# A nanobody against the helices and loops of YhbY

This site on the ribosome assembly RNA-binding protein YhbY, from a Bacillota bacterium, posed a problem of mixed chemistry. Aliphatic side chains lay among acidic ones and exposed backbone, so a binder had to cover nonpolar surface without leaving buried polar groups unpaired.

Target sequence: MLSSKARSYLRMMGNELEPVVYIGREGVSEAIISQADGVLETRELVKVRLLPDKGLTARAIAEILAGATGADIVQVVGNNFLLFRASVKKPRIELPAD

Starting nanobody: QVQLVESGGGSVQAGGSLRLSCAASGKTSSVVLLGWFRQAPGKEREGVAALIKHRGTTYYADSVKGRFTVSLDNAKNTVYLQMNSLKPEDTALYYCAAARRLTGGNMLTQPYDYWGQGTQVTVSA

Predicted starting complex, target first:
Amino acid sequence: MLSSKARSYLRMMGNELEPVVYIGREGVSEAIISQADGVLETRELVKVRLLPDKGLTARAIAEILAGATGADIVQVVGNNFLLFRASVKKPRIELPAD
Amino acid sequence: QVQLVESGGGSVQAGGSLRLSCAASGKTSSVVLLGWFRQAPGKEREGVAALIKHRGTTYYADSVKGRFTVSLDNAKNTVYLQMNSLKPEDTALYYCAAARRLTGGNMLTQPYDYWGQGTQVTVSA
Repeated sequence: MLSSKARSYLRMMGNELEPVVYIGREGVSEAIISQADGVLETRELVKVRLLPDKGLTARAIAEILAGATGADIVQVVGNNFLLFRASVKKPRIELPAD
Repeated sequence: QVQLVESGGGSVQAGGSLRLSCAASGKTSSVVLLGWFRQAPGKEREGVAALIKHRGTTYYADSVKGRFTVSLDNAKNTVYLQMNSLKPEDTALYYCAAARRLTGGNMLTQPYDYWGQGTQVTVSA
């Protein structure tokens, strides 16, 4: 669970990021989970974009994908959300102390 | 093209335990979500437990939390439901189900693509 300070730090870093995972009307498939898992390991902080569709909200999809990948939700804004998961192999992002 | 076959149902006294198994075959690599559902006579089918295949994240109905555990053996493509501290109200036909997509916020109410035939669990007082 990210602290408020860590979450704020990550939000600031994420403002400059472009989405690298896109989710459409088909929802979260194995391919999407695998893609997200891979980019989380290499980048740690990842912006995801939900393409507009009936019945799918960015918050709901963020909770699903975070649960599926073991990531933390940093931010949900409009149809974009930020996920964070520290790399197992080579951590890069240093979070501020409480 | 996923086939699901449940087993392990039976009769048990209240307070007892049972372990259900669901063997999956076919195009199982496309499955992202595995779930257990139940239907008692005269009632609607309800979600009991679910597991996201990728990292094993689990979800439970409030009525079974702390008593039931869902797990997966990837090598055997078999999902289990360990049911402890069984109560008469757990009596139902239990179904295994699988989904190719996560489409909503509730893993126990979203649509599932493939269903087994069910296995009966009867809990006597």

All structures and binding outcomes here were predicted in silico, not measured. Residues were numbered sequentially along each chain, without an antibody scheme. Each mutant was compared with the parent, the best design at that point.

## CDR3 near target I64 and CDR1 near target E30

G105S replaced a CDR3 glycine that grazed target A60 and I64. The mutation seemed to help predicted binding and was carried forward. The serine made only faint contact with target E63 and I64, too little to explain the gain, though replacing glycine may have steadied the loop.

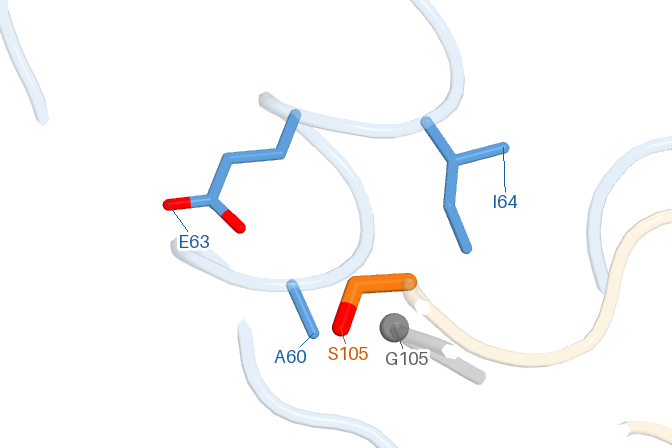
G105S with target A60, E63 and I64, showing the old side chain in gray, the new one in orange and target residues in blue. Here and below, any dashes link polar atoms that lie close in one sampled model; some don't hold up in repeat predictions, and the text doesn't count them.

S30D put an acid in place of a CDR1 serine that had no lasting hold on the target. In this binder, it left modelled binding about the same and was not kept. The aspartate just reached target E30, perhaps too loosely for the like charges to matter.

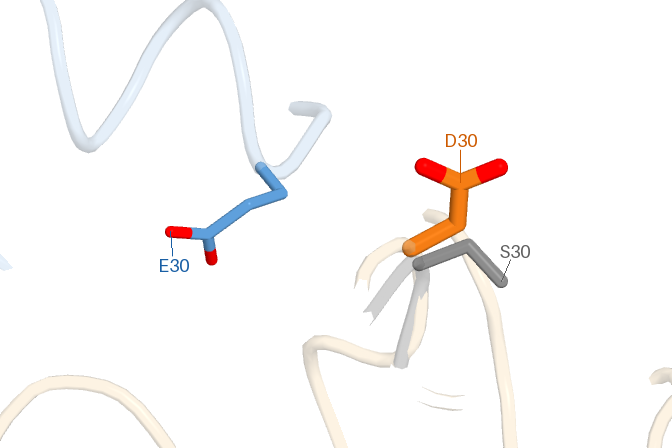
S30D beside target E30.

G104L changed a CDR3 glycine that brushed target I64. The predicted verdict was strongly favorable, and this mutant became the parent. The leucine itself still only brushed I64, but binder T103 now rested on target L56, and binder S105 lay against target E63 and hydrogen-bonded to it. Binder R101 lost a hydrogen bond to the target E26 backbone, and binder L102 stopped packing against target V28. The benefit probably came from reshaping the loop.

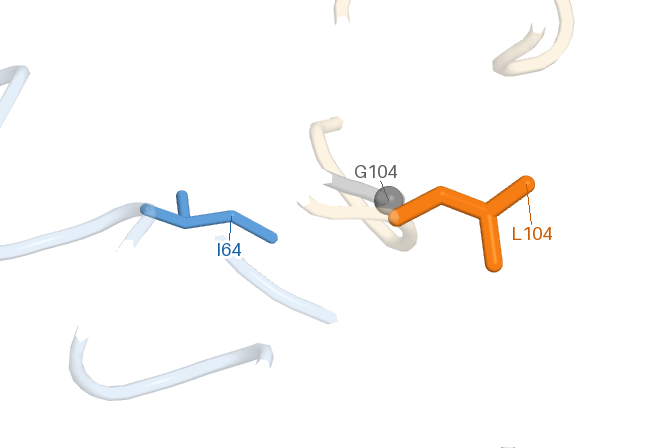
G104L beside target I64.

S30D was tried on the new parent, where the serine lightly touched target E30. It seemed not to matter for predicted binding, and the parent stayed. The aspartate kept the same marginal contact.

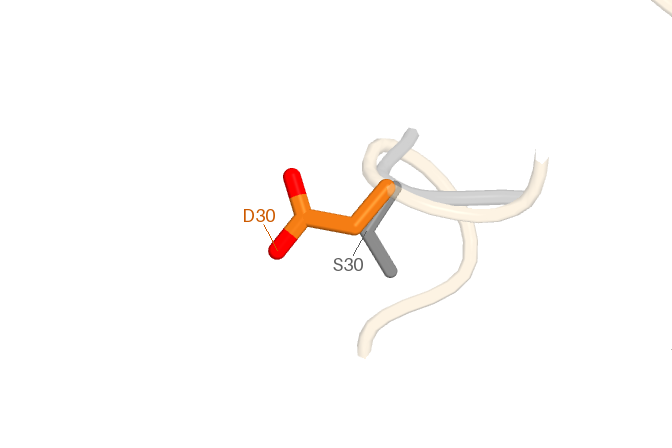
S30D, with no target residue close enough to draw.

M107L exchanged a CDR3 methionine that leaned on target I64. In this binder, the mutation sharply reduced computed binding and was dropped. Leucine made no consistent contact, and binder T103 left target L56, although the R101 and L102 contacts lost with G104L returned. Reaching I64 apparently took methionine's longer, more flexible chain.

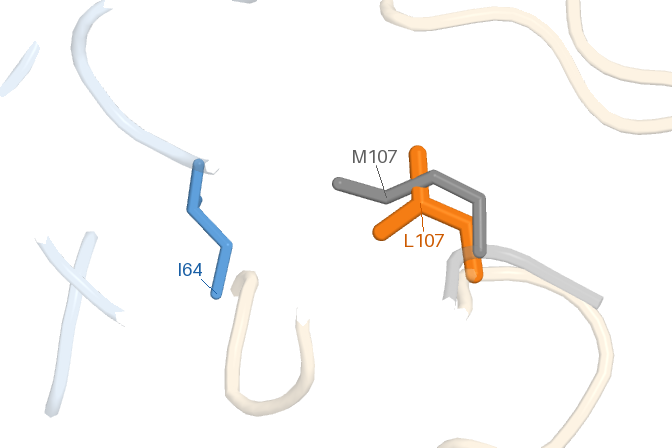
M107L near target I64.

## CDR2 and CDR1 along the target's E30–D37 helix

R55V removed a CDR2 arginine that lay across target A68 and T69 and hydrogen-bonded to the T69 backbone, close to the like-charged target R85. The predicted verdict was strongly unfavorable, and arginine stayed. Valine sat against target D37 in an altered pose. Binder T57 switched its hydrogen bond from the backbone of target G67 to that of A68, while CDR3 lost its contact with target L56 and its hydrogen bond to E63. The arginine may have held the interface in register.

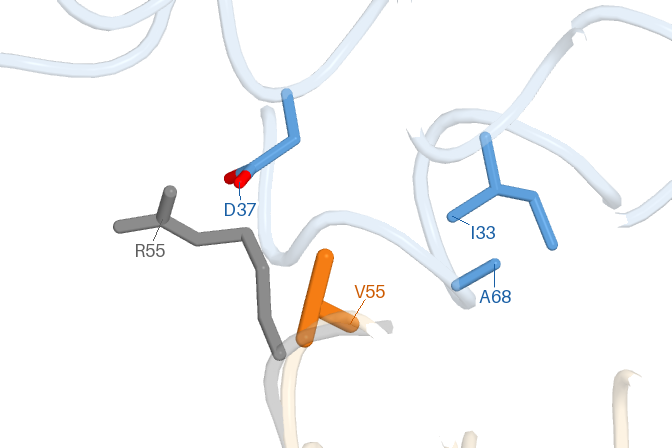
R55V with target I33, D37 and A68, the old binder superimposed on the new pose.

V32N replaced a CDR1 valine nestled against target S29, E30 and I33. It seemed to hurt predicted binding badly and was discarded. The mutant could not be placed reliably on the target, so its contacts were unknown. A polar amide was plausibly costly to bury against I33.

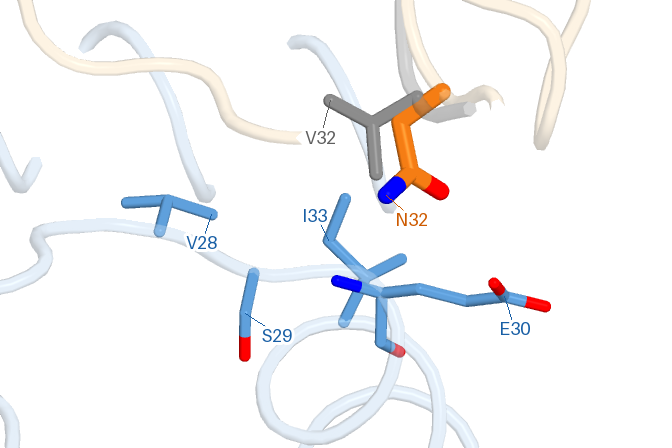
V32N with target V28, S29, E30 and I33.

H54V changed a CDR2 histidine that contacted target I33 and D37 and hydrogen-bonded to the latter. The mutation greatly reduced modelled binding, so histidine was retained. Valine touched both residues but could not supply the hydrogen bond, a likely cause of the decline. Other contacts also shifted, with binder Y59 replacing T57 as the partner of the target G67 backbone and binder T103 leaving target L56.

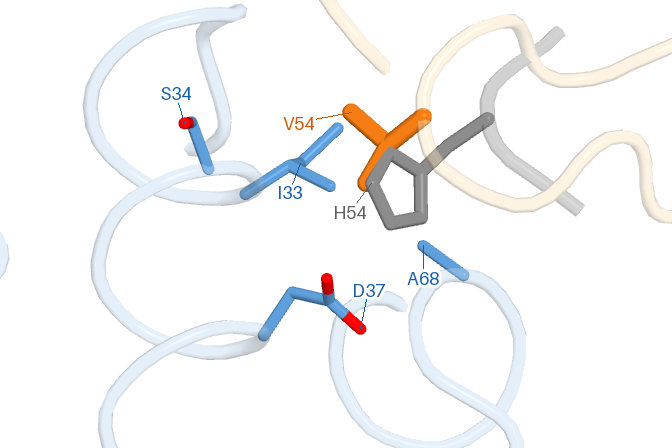
H54V with target I33, S34, D37 and A68.

S29V altered a serine in the binder's CDR1 that skimmed target E30. The computed verdict was neutral, and the parent was unchanged. Valine skimmed the same glutamate, apparently finding no nonpolar surface to cover.

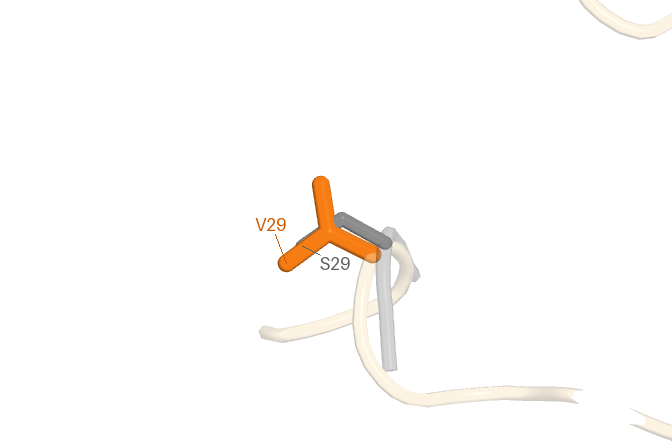
Binder mutation S29V, with no target residue within drawing range.

## CDR3 and CDR2 at target V28 and the A60–T69 helix

L102D replaced a CDR3 leucine that pressed against target I64 and shared a main-chain hydrogen bond with target V28. It appeared very harmful to predicted binding and was not kept. No dependable binding arrangement emerged. Aspartate could in principle make the same backbone bond, so the likelier problem was a charge where a hydrocarbon had covered I64.

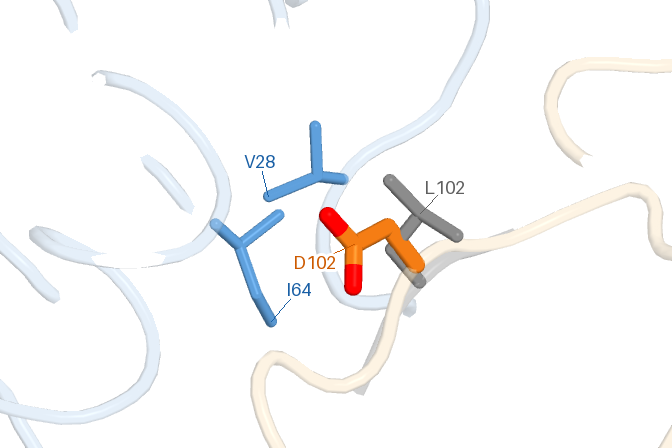
L102D with target V28 and I64, the mutant superimposed on the parent's pose.

R55K substituted lysine for the CDR2 arginine that covered target A68 and T69 and bonded to the T69 backbone. In this binder, it steeply reduced expected binding, and the parent stood. Lysine still met A68 and T69, remained near target R85 and formed a salt bridge with target D37, but the backbone bond was gone. Together with R55V, this suggested that arginine's reach and hydrogen-bonding geometry mattered more than positive charge alone.

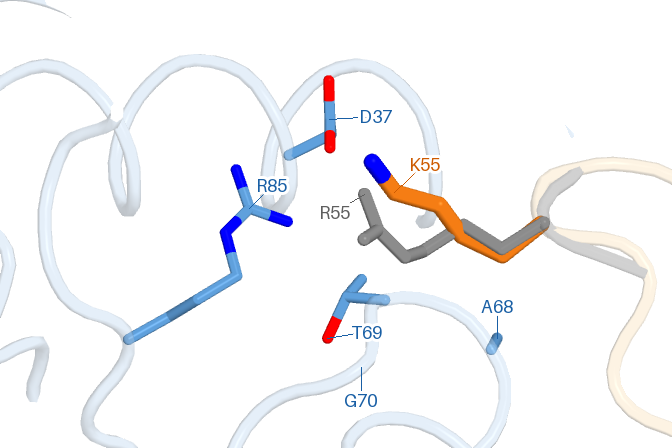
R55K with target D37, A68, T69, G70 and R85.

S105F changed the CDR3 serine that by now sat against target A60 and E63, hydrogen-bonded to E63. The modelled verdict was strongly unfavorable, so serine stayed. Phenylalanine contacted E63 but lost the bond and the A60 contact. Binder T103 also left target L56, while binder L102 regained packing with target V28. The ring lacked a hydroxyl and may have nudged the loop aside.

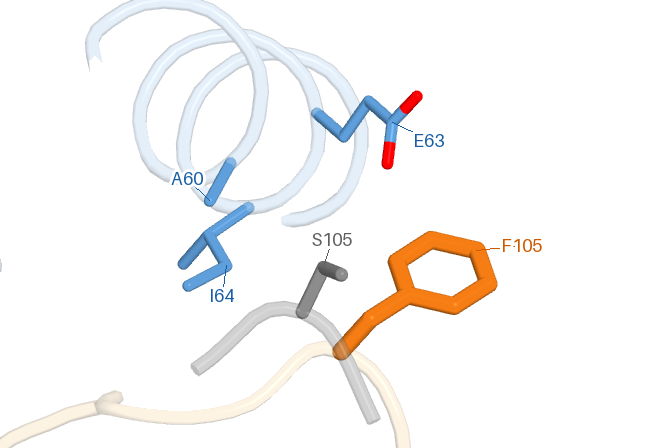
S105F with target A60, E63 and I64.

## The base of CDR3

R100E reversed the charge of a binder arginine in glancing contact with target V28, S29 and E30. It seemed to make little difference to predicted binding and was not adopted. Glutamate kept those light contacts, suggesting that charge counted for little here.

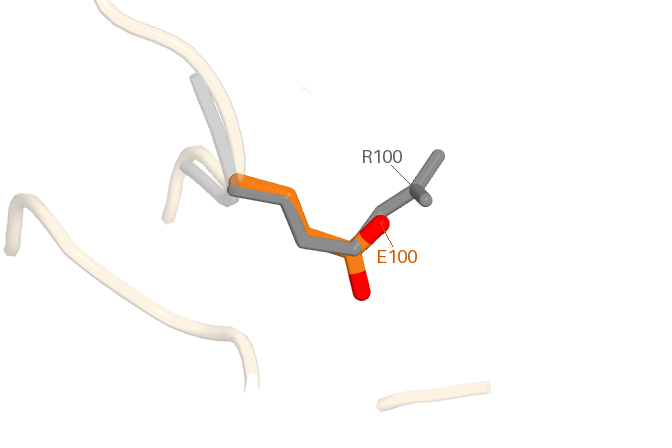
R100E, with no target residue near enough to show.

A99I enlarged a binder alanine that did not regularly touch the target. The mutation boosted computed binding and joined the parent. Isoleucine made no regular contact either, so the interface did not explain the gain. Better support for CDR3 within the nanobody was one possibility.

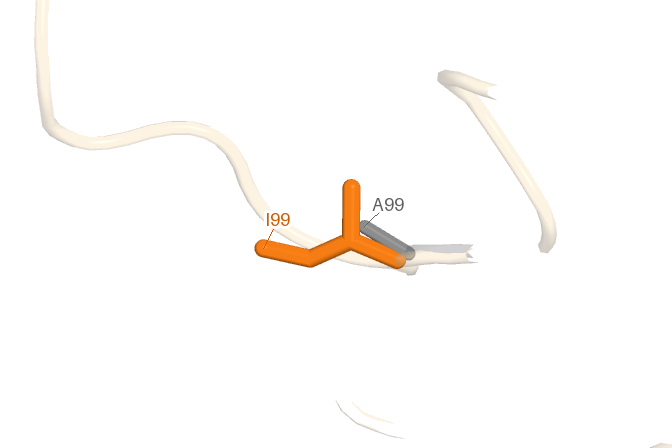
A99I, with no target residue close enough to appear.

## Polar groups around the site

T57Y replaced the CDR2 threonine that hydrogen-bonded to the backbone of target G67. The predicted verdict was strongly unfavorable, and threonine was kept. Tyrosine spread over target A68, T69 and G70, and binder Y59 took up the bond to G67. However, binder R55 lost its A68 contact and its bond to the T69 backbone, and binder S105 left target A60. The ring seemed to gain surface at the arginine's expense.

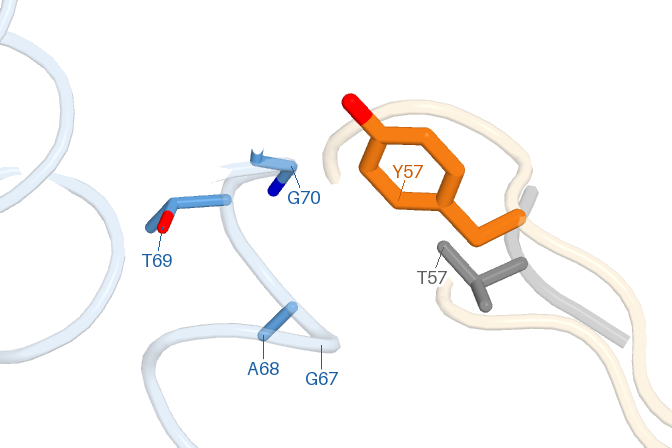
T57Y with target G67, A68, T69 and G70.

S105W put tryptophan in place of the CDR3 serine that met target A60 and bonded to target E63. It seemed to hurt modelled binding and was set aside. Tryptophan rested on A60 alone. Both aromatics had lost the E63 bond, but the larger one cost less, so size alone was an unlikely explanation.

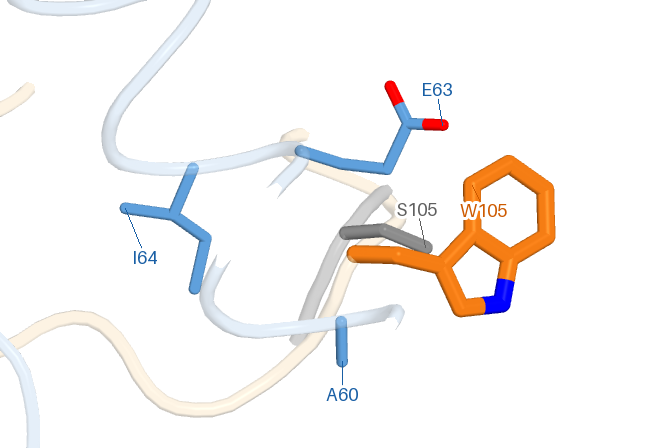
S105W with target A60, E63 and I64.

R100W exchanged the CDR3 arginine that grazed target V28, S29 and E30. In this binder, it reduced predicted binding, and arginine remained. Tryptophan grazed those residues plus target E26, and binder R101 gained a hydrogen bond to the E26 backbone. These contacts did not account for the decline. Since glutamate had been tolerated, the bulky ring may have suited this polar edge poorly.

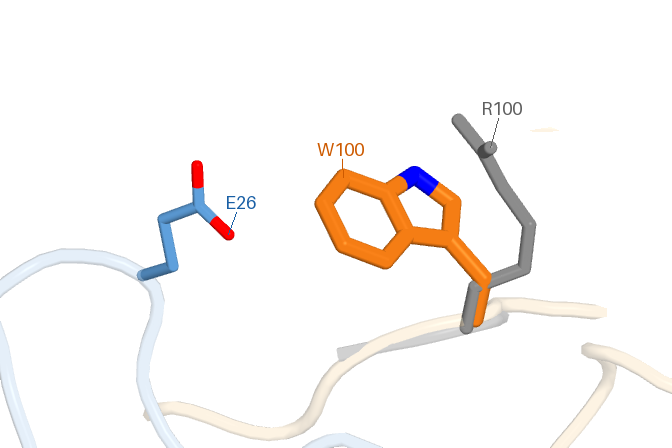
R100W near target E26.

S30T added a methyl group to the CDR1 serine that brushed target E30. The computed verdict was neutral, and the parent was retained. Threonine only brushed E30, as aspartate had, consistent with a peripheral position.

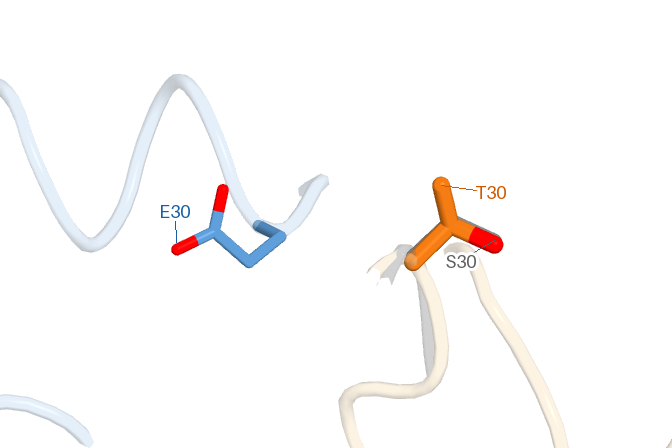
S30T beside target E30.

## The whole interface

The best design carried A99I+G104L+S105 in place of the original CDR3 glycine at 105 (G105S). It had a confidently modelled interface and was predicted to bind far better than the starting nanobody.

Final sequence: QVQLVESGGGSVQAGGSLRLSCAASGKTSSVVLLGWFRQAPGKEREGVAALIKHRGTTYYADSVKGRFTVSLDNAKNTVYLQMNSLKPEDTALYYCAAIRRLTLSNMLTQPYDYWGQGTQVTVSA

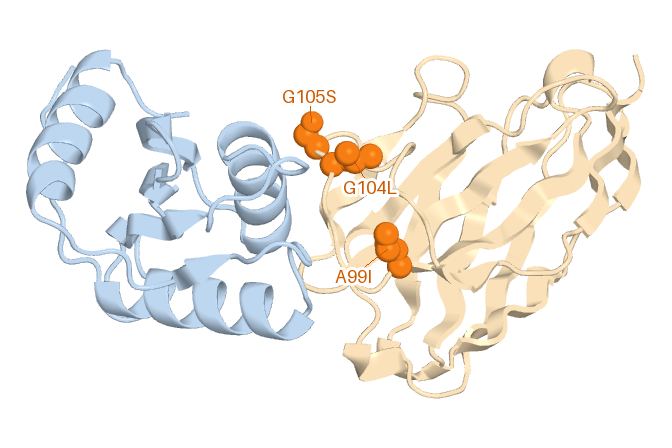
The final complex, with the target in pale blue, the binder in pale orange and side chains that differ from the start as orange spheres.

The predictions favored nonpolar binder side chains over the target's isoleucines: V32 against I33, and L102 and the long M107 against I64. Around these they favored specific hydrogen bonds, from binder H54 to target D37, R55 to the target T69 backbone, a compact T57 to the target G67 backbone, and S105 to target E63. The salt bridge from binder R101 to target E26 and the contact of binder T103 with target L56 were also present, though neither binder residue was mutated. Leucine at binder position 104 and isoleucine at 99 helped with little or no direct contact, possibly by shaping CDR3.

The predictions disfavored polar replacements at binder positions 32 and 102, a shorter chain at 107, valine at 54, valine or even lysine at 55, and aromatic rings at 57, 100 and 105. Binder positions 29 and 30 tolerated the mutations tried but offered no predicted gain.